# Minibinder variants against a Streptomyces peptidase inhibitor

Target, a peptidase inhibitor from Streptomyces: MKLRMLLAGGAATIAAVGLMTAPSSAAAQESTGLQFGRSAQAWDCPQGNVCFYEGADGTGSWCGSASSIPDSGCGIRRSFFNNGYASPGQDHVRVYDYANYGGTMHGCLHYGWAEGRGNFAGAVYIGSYRWGGEC

Starting binder: QSPKEVLDIFMHKIKKYAKENGGKIENVTKAQLIELLEELIEKADDKRLKKELKKVLKKAKAAGAEPEAVIALIMDADRALREARRRERAQ

All structures and binding changes described here are computed predictions, not laboratory measurements.

## Trial 1: Met75Arg and Arg79Asn

Met75Arg and Arg79Asn, both in binder helix 4, are together predicted to impair binding. In the starting design, Met75 rests against target Glu54 and Ile76, while Arg79 forms a salt bridge with that same glutamate. The variant cannot be placed reliably, and the two effects cannot be separated here. The starting design remains the current lead.

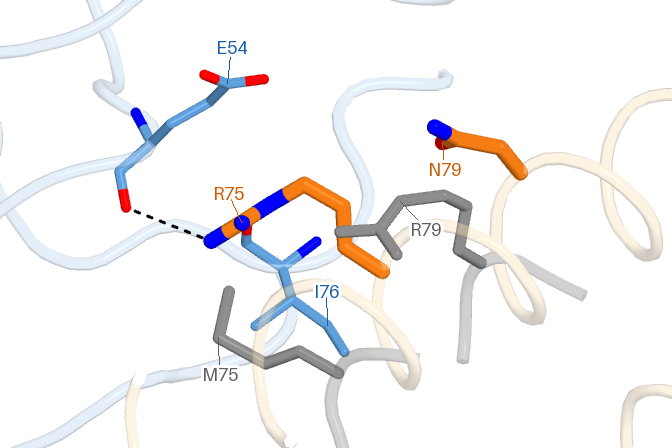
Met75Arg and Arg79Asn near target Glu54 and Ile76, with old side chains in gray, new ones in orange and target residues in blue. Here and below, any dashes link polar atoms that lie close in one sampled model; only those that persist from model to model count as bonds in the text.

## Trial 2: Asp78Leu

Asp78Leu, in helix 4, underperforms badly in silico. The aspartate lies against target Gly75 and Ile76 and hydrogen-bonds to the latter's backbone. Leucine cannot make that bond, which may be why no dependable binding mode emerges.

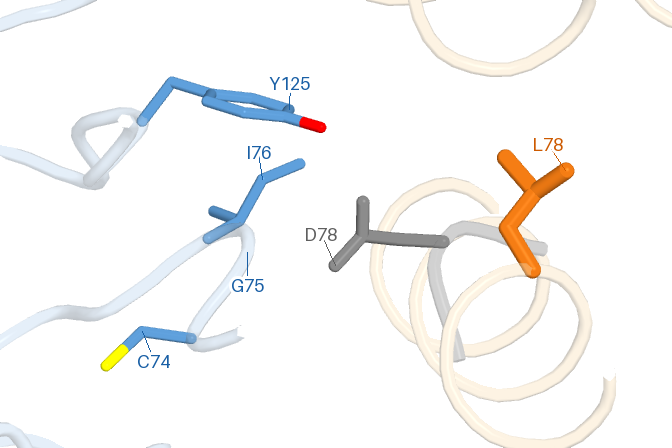
Asp78Leu overlaid on the earlier pose, beside target Cys74, Gly75, Ile76 and Tyr125.

## Trial 3: Met75Arg

With Met75Arg alone, the design is expected to be a weaker binder, so this mutation is unfavorable even with binder Arg79 intact. Its placement is again uncertain. A charged group probably suits the nonpolar surface of target Ile76 less well than methionine does.

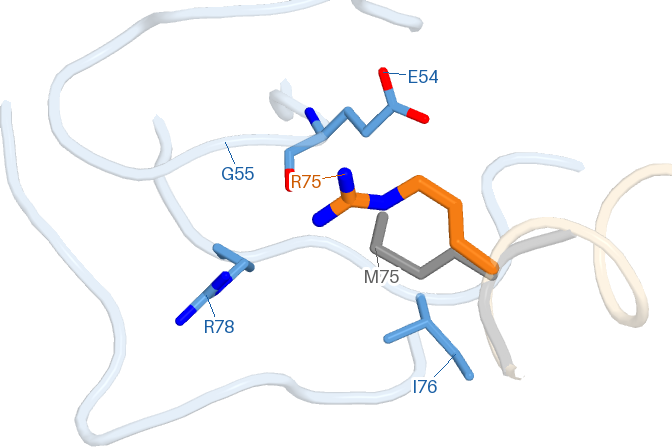
Met75Arg overlaid on the earlier pose, near target Glu54, Ile76 and Arg78.

## Trial 4: Arg89Lys

Arg89Lys, in helix 4, is predicted to improve binding and gives a new current lead. Arginine forms a salt bridge with target Asp71, which lysine only grazes. Elsewhere, binder Lys15, Glu26 and Ile71 gain contacts with target Tyr125, Gly122 and Ala123, respectively. Binder Phe10 leaves target Ile76, and binder His12 loses its hydrogen bond to target Tyr98. The local change does not explain the gain.

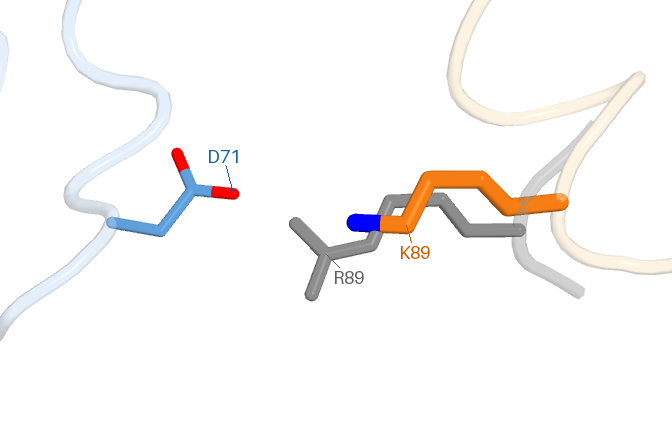
Arg89Lys beside target Asp71.

## Trial 5: Asp78Met

A much weaker binder is expected from Asp78Met, and its position on the target is unresolved. Methionine is more flexible than leucine but likewise a poor substitute in the hydrogen bond to the backbone of target Ile76.

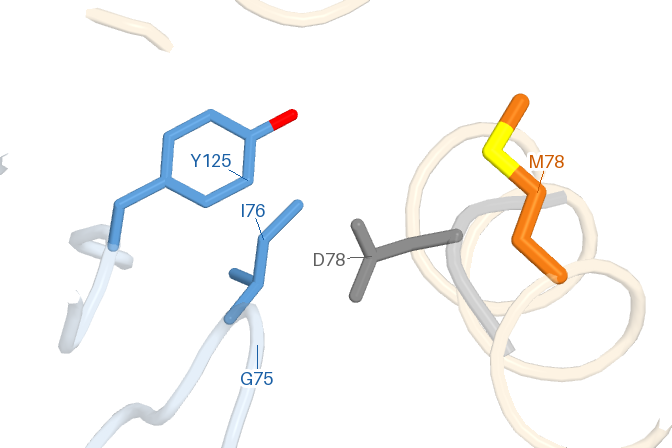
Asp78Met overlaid on the earlier pose, with target Gly75, Ile76 and Tyr125.

## Trial 6: Lys15Ile

Lys15Ile, in helix 1, outperforms the current lead in silico and is carried forward. Isoleucine keeps lysine's contacts with target Tyr98 and Tyr125 and adds target Asp97. Binder Met11 also gains packing against target Tyr98, as does binder Glu26 against target Ala123. A branched hydrocarbon plausibly suits the two aromatic rings better than a mobile, charged chain.

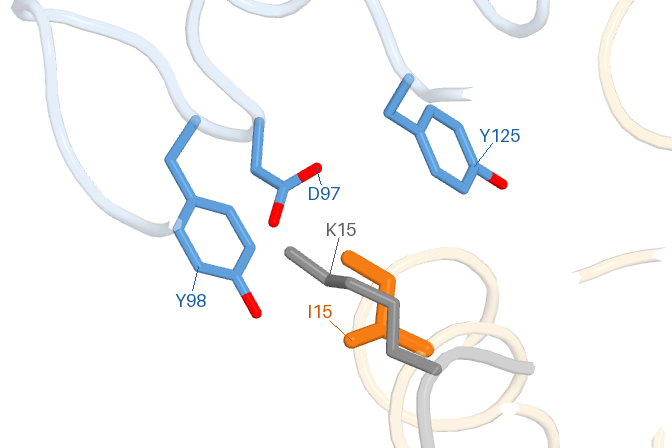
Lys15Ile with target Asp97, Tyr98 and Tyr125.

## Trial 7: Met75Lys

Met75Lys is predicted to impair binding. Lysine still touches target Ile76 but, despite its positive charge, loses methionine's contact with target Glu54. Binder Asp78 also loses its hydrogen bond to the target backbone, which may outweigh new contacts from binder Lys19 and Lys24 to target Thr104 and Gly122.

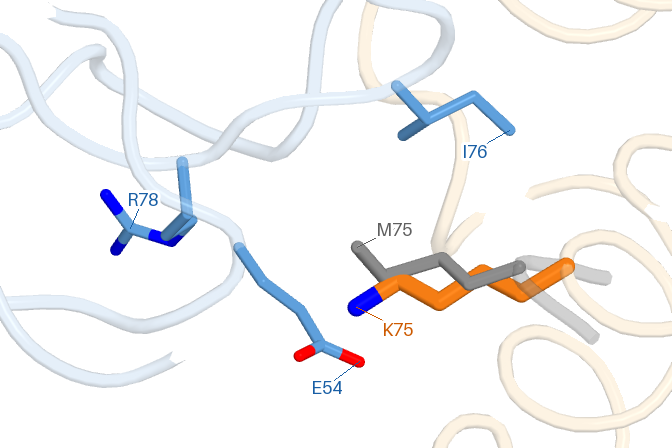
Met75Lys near target Glu54, Ile76 and Arg78.

## Trial 8: Met11Phe

In helix 1, Met11Phe underperforms by a wide margin in silico. Methionine contacts both target Tyr98 and Tyr125, whereas phenylalanine reaches only the latter. Binder Glu26 also loses its packing and hydrogen bond with target Ala123. The rigid ring may be too bulky for this site.

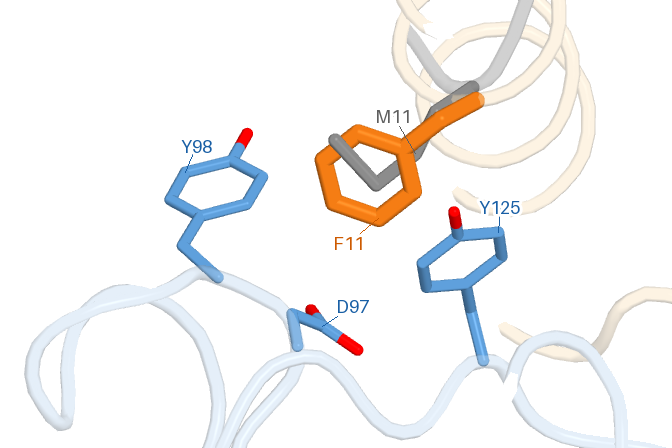
Met11Phe with target Asp97, Tyr98 and Tyr125.

## Trial 9: Met75Leu

The Met75Leu variant is expected to be a far weaker binder. Leucine retains the contact with target Ile76 but not Glu54, and a new salt bridge from binder Lys89 to target Glu30 does not compensate. Given the arginine and lysine results, the site seems to prefer a chain that is both long and uncharged.

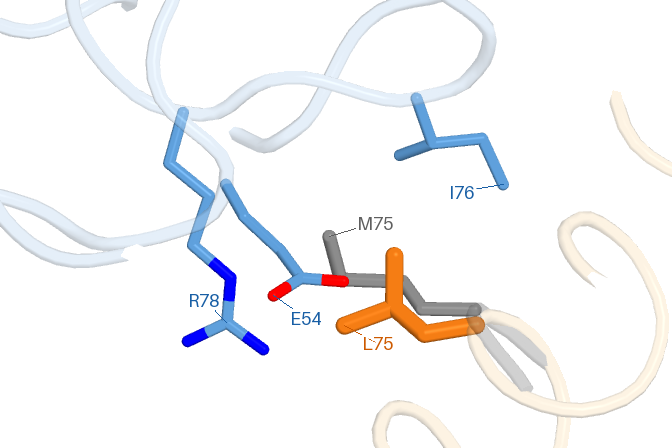
Met75Leu near target Glu54, Ile76 and Arg78.

## Trial 10: Phe10Leu and Ile25Val

Together, Phe10Leu and Ile25Val are predicted to impair binding severely. In the current lead, Phe10 of helix 1 just brushes target Tyr125, while loop residue Ile25 nestles against target Ile76, Val124 and Tyr125. The variant has no trustworthy placement. Smaller side chains may leave this patch underfilled, but neither mutation can be singled out.

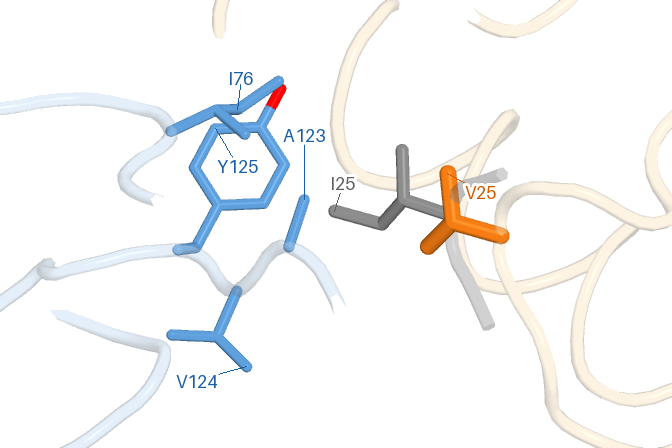
Ile25Val overlaid on the earlier pose, with target Ile76, Ala123, Val124 and Tyr125.

## Trial 11: His12Phe

His12Phe, in helix 1, leaves predicted binding about the same and is not kept. Histidine lies against target Tyr98, while phenylalanine finds no consistent partner, suggesting that this contact contributes little.

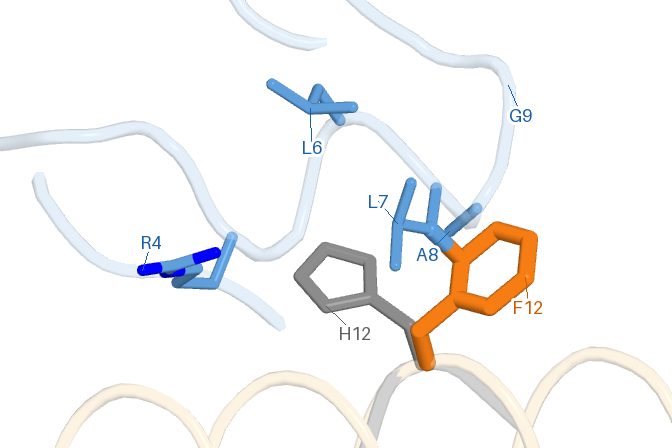
His12Phe, with the old binder overlaid on the new pose and target Arg4, Leu6, Leu7, Ala8 and Gly9 drawn.

## Trial 12: Ile71Phe

Ile71Phe, in helix 4, roughly matches the current lead in silico and is not adopted from this trial. Isoleucine only skims target Arg78 and Ala123, whereas the ring packs against both and against target Ile76. Binder Phe10 and Arg82 gain contacts too, while binder Ile25 leaves target Tyr125. The added contact brings no evident benefit.

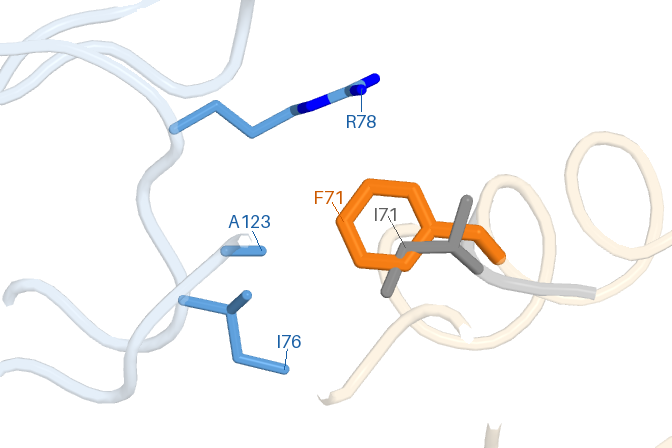
Ile71Phe with target Ile76, Arg78 and Ala123.

## Trial 13: Asp78Ser

Asp78Ser is predicted to impair binding sharply. In the current lead, aspartate hydrogen-bonds to target Tyr125 and the backbone of target Ile76, while the serine variant has no clear binding mode. Polarity alone appears insufficient, so the carboxylate's reach or charge probably matters.

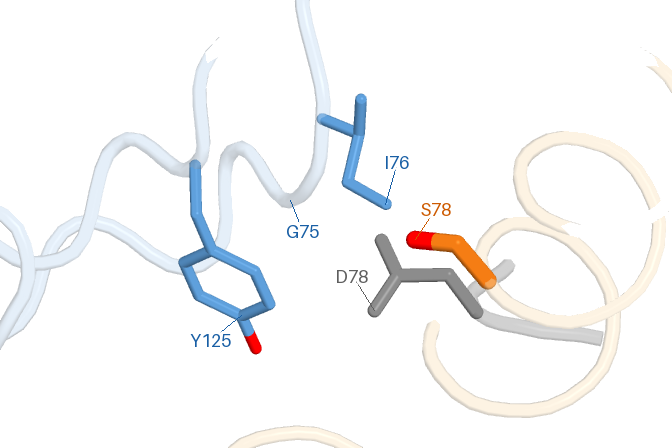
Asp78Ser with target Gly75, Ile76 and Tyr125.

## Trial 14: Met11Asn and Ile71Phe

Combining Met11Asn with Ile71Phe is expected to give a much stronger binder, and both enter the current lead. Asparagine preserves methionine's packing against target Tyr98 and Tyr125 and adds a hydrogen bond to the backbone of target Asp97. Binder Phe71 meets target Ile76 and Ala123, binder Phe10 settles against target Ile76 and Tyr125, and binder Lys4 pairs with target Asp71.

Since Ile71Phe alone makes little difference, the asparagine and its hydrogen bond likely drive the gain, although they may depend on the new ring.

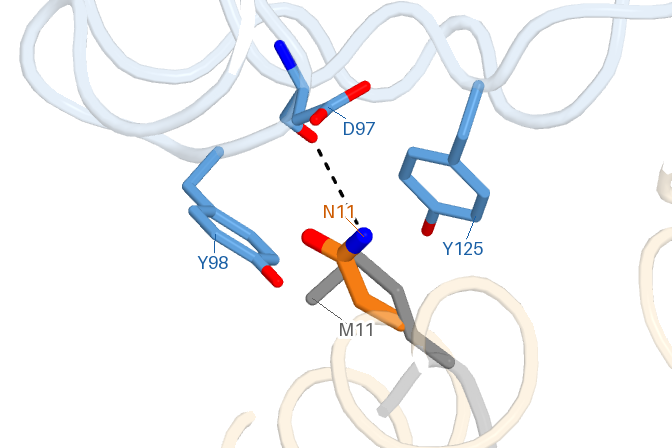
Met11Asn with target Asp97, Tyr98 and Tyr125.

## Trial 15: Asn11Tyr and His12Arg

Asn11Tyr with His12Arg heavily underperforms in silico. Tyrosine contacts target Gly75, Ile76 and Tyr125 but lacks the bond to target Asp97. Arginine has no stable partner, so neither position now holds target Tyr98. This fits a dislike of large rings at binder position 11, though His12Arg may contribute.

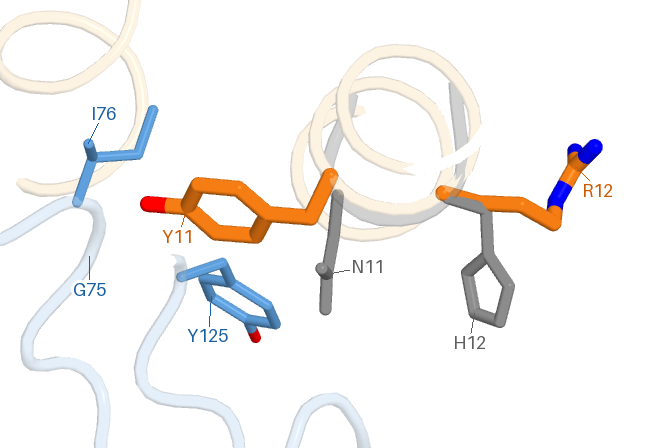
Asn11Tyr and His12Arg near target Gly75, Ile76 and Tyr125, with the old binder overlaid on the new pose.

## Trial 16: Arg82Met and Lys89Ala

Predicted binding is essentially unchanged by Arg82Met and Lys89Ala in helix 4, and neither is retained. Arg82 forms a salt bridge with target Glu54 but also sits near the positive target Arg77. Methionine instead lies along target Gly73, Cys74 and Gly75, so lost attraction and relieved repulsion may cancel. Alanine gives up only a glancing contact with target Asp71.

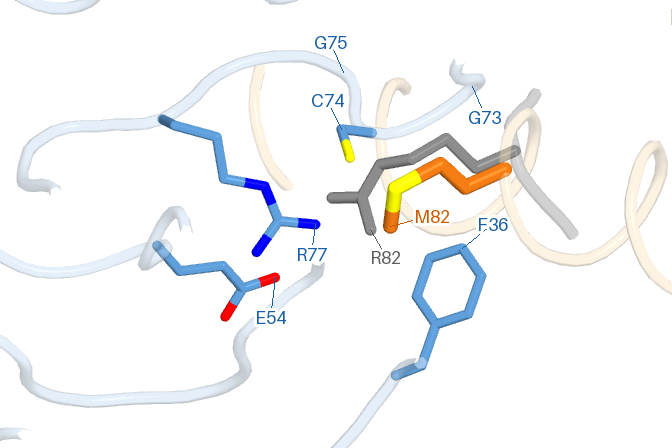
Arg82Met near target Glu54, Gly73, Cys74, Gly75 and Arg77.

## Trial 17: Ile14Gln

Ile14Gln, in helix 1, is expected to yield a far weaker binder. Isoleucine's faint contact with target Tyr125 disappears, binder Phe10 leaves the same ring, and binder Asp78 leaves target Gly75. The direct contact hardly explains so large an effect, and glutamine may instead disturb the binder's own packing.

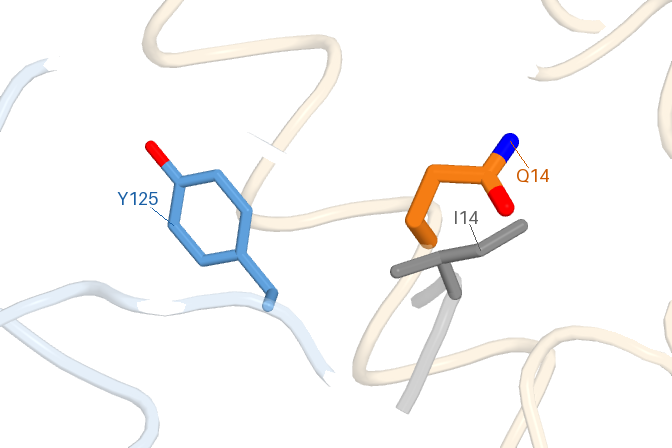
Ile14Gln beside target Tyr125.

## Trial 18: Asn11Lys and Glu26Leu

Asn11Lys and Glu26Leu jointly underperform in silico and are dropped. Lysine keeps the contact with target Tyr125 but loses target Tyr98 and the bond to target Asp97. In the binder loop, leucine gives up glutamate's salt bridge with target Arg78 and hydrogen bond to the backbone of target Ala123. The loop gains backbone hydrogen bonds with target Gly122, apparently not enough to compensate. Either mutation could be responsible.

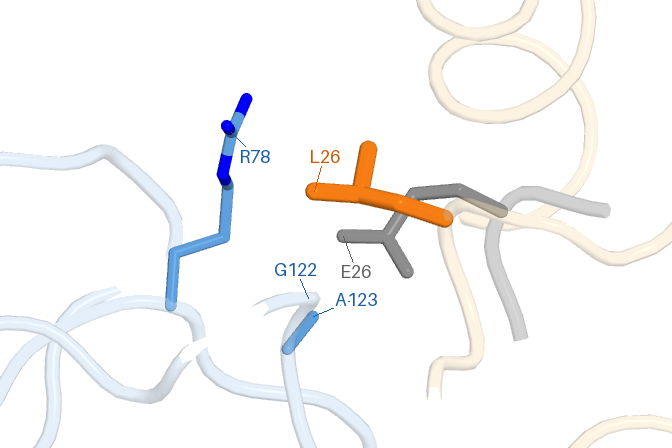
Glu26Leu with target Arg78, Gly122 and Ala123.

## Combined mutations: Met11Asn, Lys15Ile, Ile71Phe and Arg89Lys

The best design overall comes from trial 14. Its interface is modelled with confidence, and it is expected to be a much stronger binder than the starting design.

Final binder: QSPKEVLDIFNHKIIKYAKENGGKIENVTKAQLIELLEELIEKADDKRLKKELKKVLKKAKAAGAEPEAVFALIMDADRALREARRREKAQ

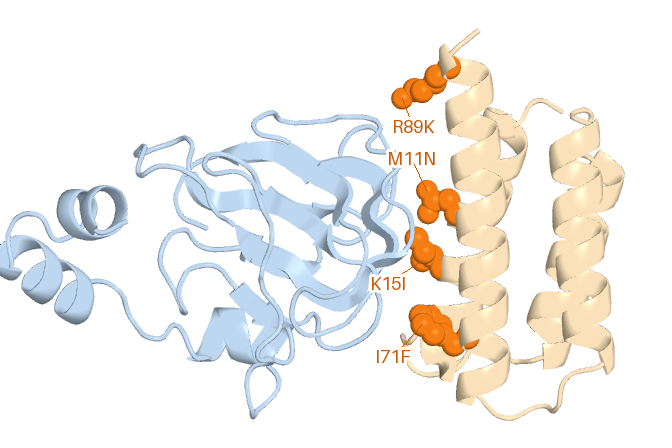
The final complex, with the target in pale blue, the binder in pale orange and mutated side chains as orange spheres.

## What the predictions favor

The predictions favor a binder that covers target Ile76, Tyr98 and Tyr125 while hydrogen-bonding to the nearby backbone. Binder Asp78 and Asn11 supply those bonds, to target Ile76 and Asp97. Nonpolar cover comes from a branched Ile15 and a long, uncharged Met75 on the binder, supported by its Ile14 and by Phe10 and Ile25, which are tested only as a pair. Binder Glu26 and Arg79 complement target Arg78 and Glu54, though neither is tested alone.

Binder positions 12, 71, 82 and 89 appear more tolerant. The changes to avoid are nonpolar or shorter side chains at 78, positive charge or leucine at 75, aromatic rings at 11 and a polar residue such as glutamine at 14.